Recognition of a Streptomyces SUKH-3 domain by a minibinder

A surface that mixes aromatic rings, charged side chains and exposed backbone poses a problem for any partner, which must cover the nonpolar parts without leaving polar groups cut off from water and unpaired. The site considered here, on a SUKH-3 domain-containing protein from Streptomyces, was such a surface, formed largely by loops. Its partner was a helical minibinder of 87 residues.

Target sequence: MDFTSGLTPTTMAALRLAGWFPGRCVDVSSDVQSLEGQGYVPSPVTTDFLASFRGLKIGPAREDGPNFINGEPFFVDAVGVGGRHQDEASVIGSVIGGSWFPVGWWLSYSHVFMRQDGAVAAYANGLIWSLGSTPGEGLDLMVSADRPLICVHAPNGMKPWPK

Starting binder sequence: MSKEEILKALRELYEEYKALGVETVEKRDFFRPLLDRLRGASYAVKNLIVVHAMEVIKASGSKGAVMSKEVALKILEEAIEVIEKLD

All structures and outcomes described here were predicted by computation, and none was measured in a laboratory. Each candidate was made from the running best, initially the starting binder, and compared with it.

1. The Arg39Lys mutation altered a binder loop residue whose positive charge lay close to that of the target's Arg84. The candidate ranked about the same, and the starting binder remained the running best. Lys39 made no steady contact with the target. The close approach of like charges was thus gone with no evident benefit, which suggested that it had cost little.

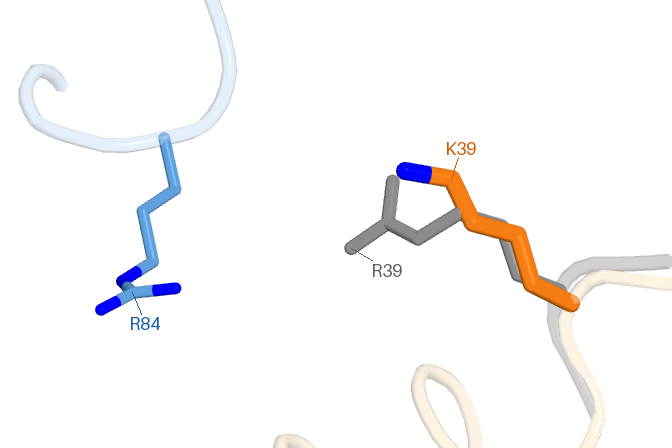
Arg39Lys is shown beside the target's Arg84, with the old side chain in gray, the new one in orange and the target in blue. Each close-up shows one of several predicted models, with close polar atoms joined by dashes; some don't hold up in repeat predictions, and the text doesn't count them.

2. Pro33Val and Met54Lys were introduced together. Pro33, in the binder's second helix, had no lasting contact with the target, whereas Met54, in the third, lay against the target's Tyr109 and Trp161. The ranking was essentially unchanged, and neither mutation was kept. The candidate could not be placed on the target with confidence, so its contacts offered no explanation, and the two mutations could not be judged separately.

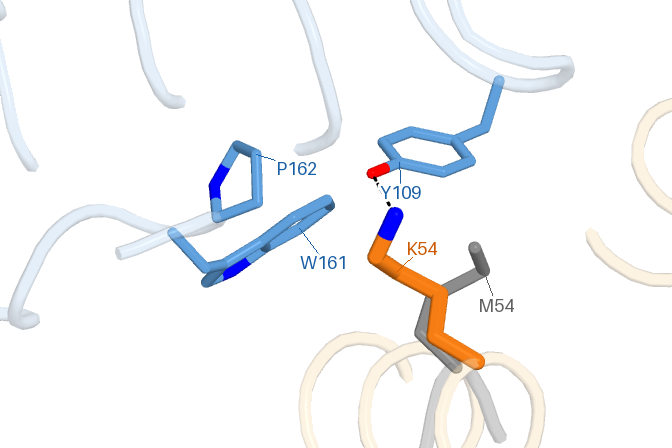
Met54Lys is shown with the target's Tyr109, Trp161 and Pro162.

3. Asp36Met replaced a carboxylate in the second helix that formed a salt bridge with the target's Arg84. This candidate ranked about level with the running best and was set aside. Met36 found no steady partner. Elsewhere, the binder's Arg39 no longer sat near Arg84, its Tyr43 lost a hydrogen bond to the target's Tyr123, and its Gly64 gained a backbone hydrogen bond with the target's Gly71. The gains and losses may have roughly cancelled.

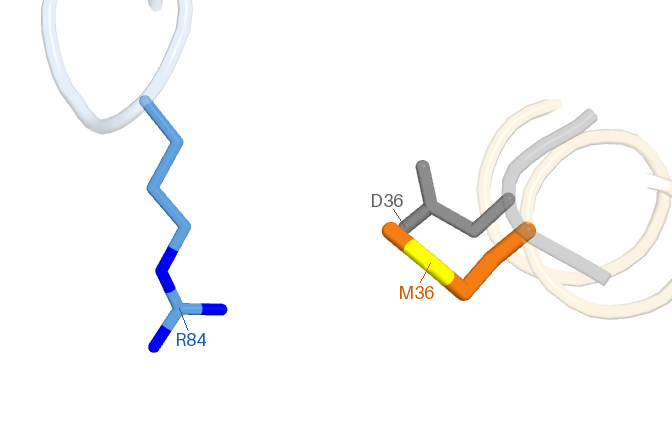
Asp36Met is shown with the target's Arg84.

4. In the third helix, Lys46Thr shortened a side chain that rested on the target's Asn125. No appreciable change in rank followed, and lysine was retained. Thr46 still rested on Asn125, while the binder's Arg39 ceased to approach the target's Arg84. The contact with Asn125 apparently required neither the length nor the charge of lysine.

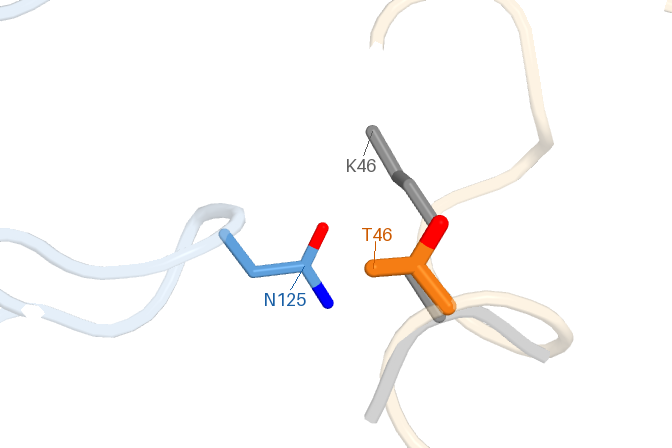
Lys46Thr is shown with the target's Asn125.

5. Asn47Gln added a methylene group to a third-helix residue that touched the target's Met158. The candidate ranked better and became the running best. Gln47 kept that contact, reached the target's Trp161 and formed a hydrogen bond to the backbone of its Lys159. The extra length probably brought the amide within range of the main chain, although other contacts changed too. The binder's Glu26 gained a salt bridge with the target's Lys57, and the binder's Gly64 and Ala65 met the target's Gly71 and Pro73, by a backbone hydrogen bond and by packing respectively. The hydrogen bond from the binder's Tyr43 to the target's Tyr123 was lost.

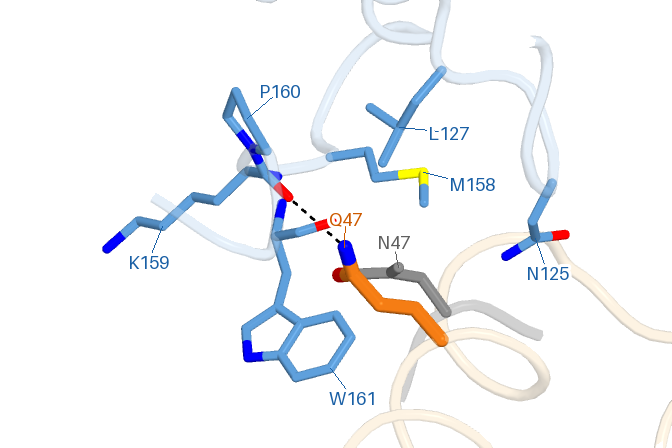
Asn47Gln is shown among the target's Asn125, Leu127, Met158, Lys159, Pro160 and Trp161.

6. Ala65Asp placed a carboxylate in a binder loop, where alanine had leaned on the target's Pro73. The result ranked far better, and the mutation was carried forward with Gln47. Asp65 preserved the contact with Pro73 and added a salt bridge to the target's Lys57, while the binder's Lys27 stopped packing against the target's Glu72. The likely source of the improvement was a complementary charge supplied without giving up the packing that alanine had provided.

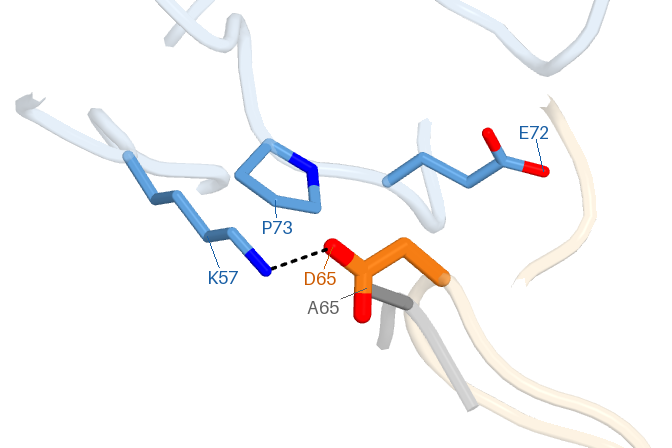
Ala65Asp is shown with the target's Lys57, Glu72 and Pro73.

7. Val51Trp put an indole ring in the third helix, in place of a small branched side chain that touched the target's Trp161. The candidate ranked far worse and was discarded. No reliable model of the complex emerged. Tryptophan may have been too bulky for the space beside Trp161, but there were no dependable contacts to confirm this.

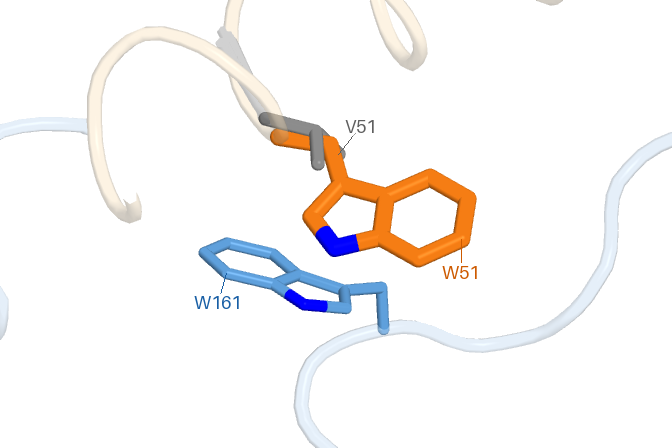
Val51Trp is shown with the target's Trp161.

8. Farther along the same helix, Lys58Arg changed a residue that only grazed the target's Ile69. Ranking better, this candidate took over as the running best. Arg58 packed against Ile69. Because the charge was unchanged, the benefit probably came from the longer reach of arginine and its flat guanidinium group, which can lie against a nonpolar side chain while its edges remain hydrated.

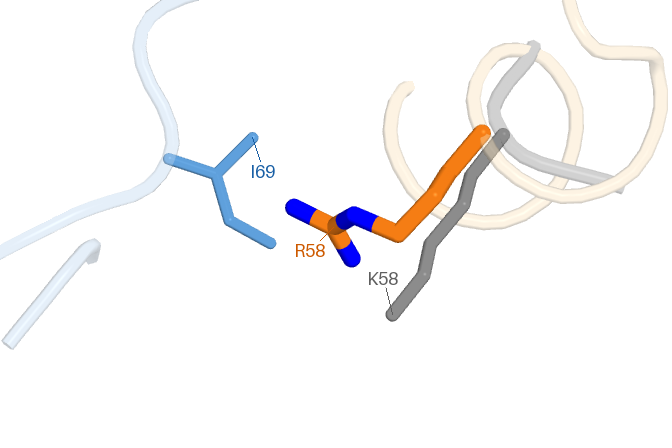
Lys58Arg is shown with the target's Ile69.

9. Asp65Glu lengthened the binder's loop residue that paired with the target's Lys57 and lay against its Pro73. It ranked worse, so aspartate stayed. Glu65 kept both interactions and also packed on Lys57, but the binder's Lys27 and Arg58 lost their packing on the target's Ser108 and Ile69, respectively. Accommodating a longer side chain in the same salt bridge may have nudged the binder away from those partners.

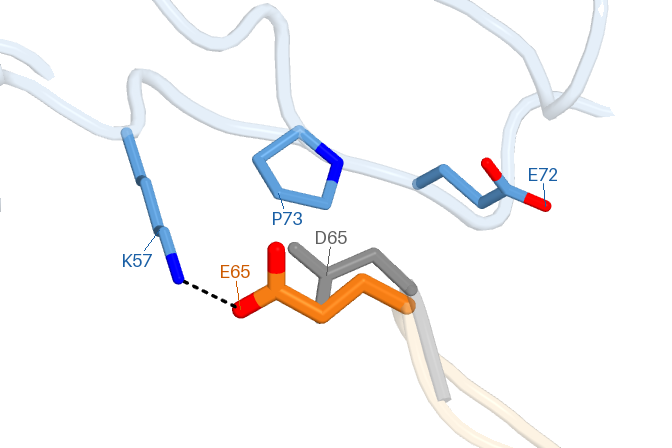
Asp65Glu is shown with the target's Lys57, Glu72 and Pro73.

10. Lys46Arg changed the cationic group of the binder residue resting on the target's Asn125. This candidate ranked far worse than the running best and was not kept. Arg46 formed a hydrogen bond to Asn125 in place of the packing. The binder's Arg28 replaced its Lys27 against the target's Ser108, and its Leu35 lost contact with the target's Tyr109. Since threonine had been tolerated here in an earlier background, the bulk and bonding geometry of the guanidinium group were plausible causes.

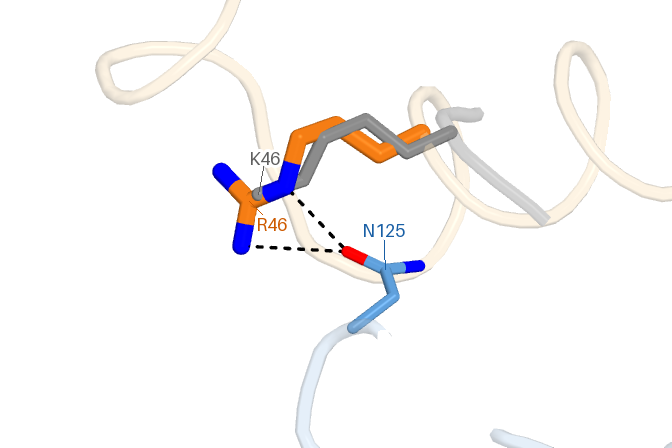
Lys46Arg is shown with the target's Asn125.

11. Lys63Gln removed the charge from a binder loop residue that lay against the target's Glu63. The ranking was far worse, and the running best stood. Gln63 had no persistent contact with the target, and the binder as a whole shifted position. A lysine beside that glutamate had probably helped to hold the two proteins in register.

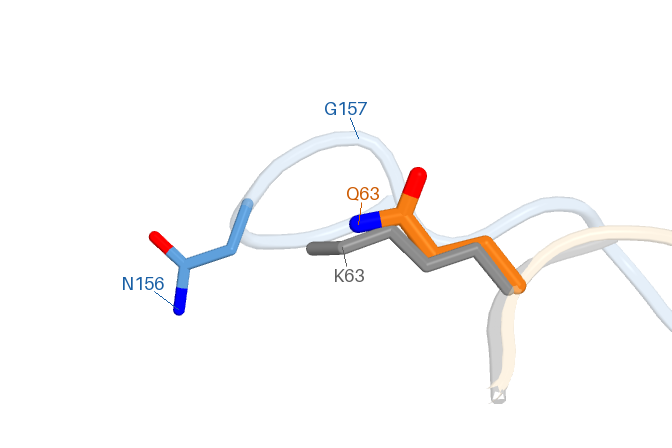
Lys63Gln is shown near the target's Asn156 and Gly157, with the earlier binder superimposed on the new pose.

12. In the second helix, Lys27Asn replaced a residue that packed against the target's Glu72 and Ser108 and formed a salt bridge with the former. The candidate ranked far worse and was dropped. Its placement on the target was too uncertain for new contacts to be assigned. A short, neutral asparagine presumably could supply neither the reach nor the charge pairing of lysine.

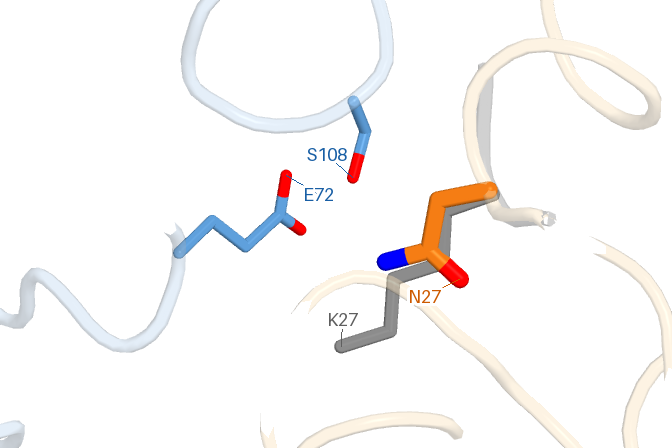
Lys27Asn is shown with the target's Glu72 and Ser108, the variant being superimposed on the earlier design's pose.

13. Val50Ile and Ile75Ala were made together. Val50, in the third helix, touched the target's Tyr109, while Ile75, in the fourth, had no steady contact with the target. The pair ranked better, and both mutations entered the running best. Ile50 retained Tyr109 and extended to the target's Asn125 and Trp161, Ala75 stayed out of contact, and the binder's Leu35 loosened its packing on Tyr109. Fuller packing by isoleucine was a reasonable explanation, but neither mutation was tested alone, so the credit could not be assigned.

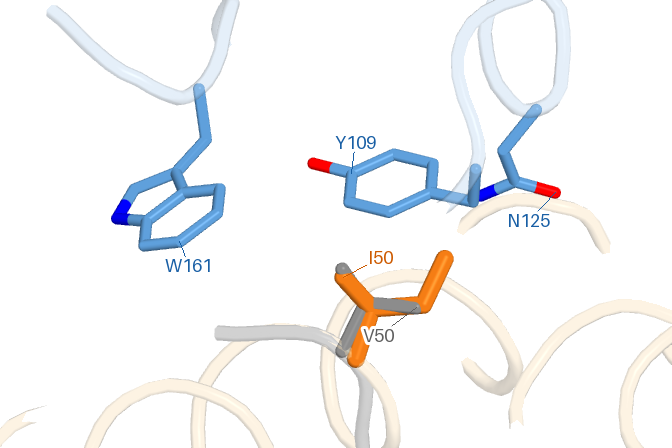
Val50Ile is shown with the target's Tyr109, Asn125 and Trp161.

14. Leu35Lys introduced a charge in the second helix, at a leucine that by then only brushed the target's Tyr109. It ranked far worse, and leucine was retained. No trustworthy arrangement of the complex was obtained, and the loss of so slight a contact did not explain so large an effect. Leucine may have supported the binder's own fold, or a charge may have been poorly accommodated at the edge of the aromatic patch.

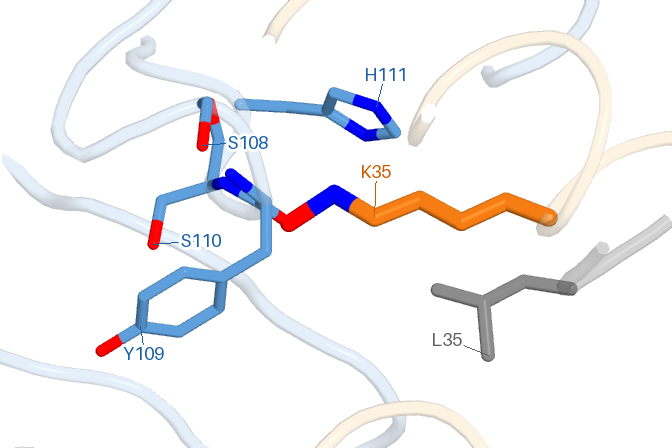
Leu35Lys is shown with the target's Ser108, Tyr109, Ser110 and His111.

15. Val51Asp substituted a carboxylate for the binder's valine that lay against the target's Trp161. The candidate ranked on a par with the running best and was not adopted. Asp51 gave up that packing for a salt bridge with the target's Lys163. The binder's Gln47 moved its hydrogen bond from the backbone of the target's Lys159 to the target's Asn125, and the binder's Met54 lost contact with Trp161. The new charge pair seemingly offset the lost packing. Together with the tryptophan result, this suggested that size mattered more than polarity at position 51.

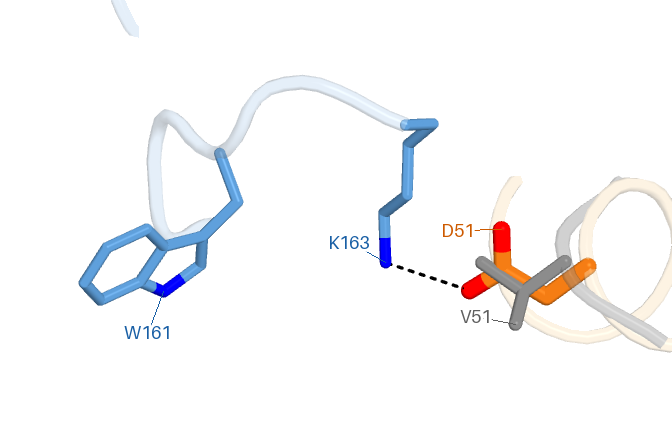
Val51Asp is shown with the target's Trp161 and Lys163.

The best design overall was candidate 13, which carried Asn47Gln, Val50Ile, Lys58Arg, Ala65Asp and Ile75Ala. It ranked far better than the starting binder, and its interface was predicted with confidence.

Final binder sequence: MSKEEILKALRELYEEYKALGVETVEKRDFFRPLLDRLRGASYAVKQLIIVHAMEVIRASGSKGDVMSKEVALKALEEAIEVIEKLD

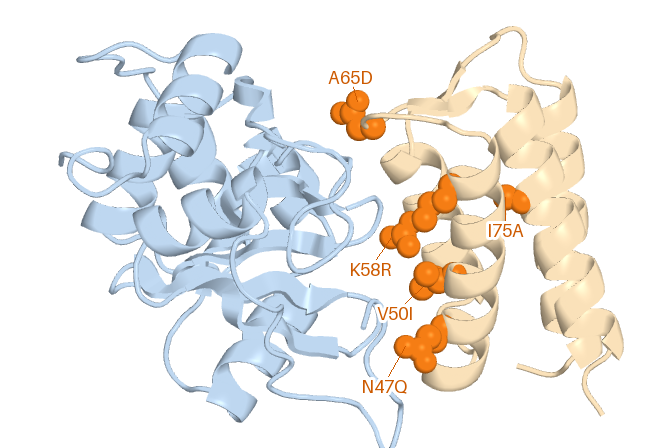
The whole final complex is shown with the target in pale blue, the binder in pale orange and the side chains that differ from the start as orange spheres.

The predictions favored a binder that covered the target's Tyr109 and Trp161 with nonpolar side chains, supplied by Phe31, Ile50, Val51 and Met54. Beside these, the binder's Tyr43 and Lys46 lay against the target's Asn125, and an amide as long as glutamine at position 47 reached the backbone of the target's Lys159. Arginines covered further nonpolar surface, with Arg28 on the target's Phe75 and Trp105 and Arg58 on its Ile69. The roles of the binder's Arg28, Phe31 and Tyr43 rested on modelled contacts alone, since they were never mutated.

Around this center, the predictions favored complementary charges of suitable length: lysines at binder positions 27 and 63 for the target's Glu72 and Glu63, and aspartate in preference to glutamate at position 65 for its Lys57. The changes tried opposite the target's Arg84 mattered little. The binder mutations to avoid were neutral amides at positions 27 and 63, tryptophan at 51, arginine at 46 and lysine at 35. An added contact did not by itself improve predicted binding, which appeared to depend also on how well the rest of the interface was preserved.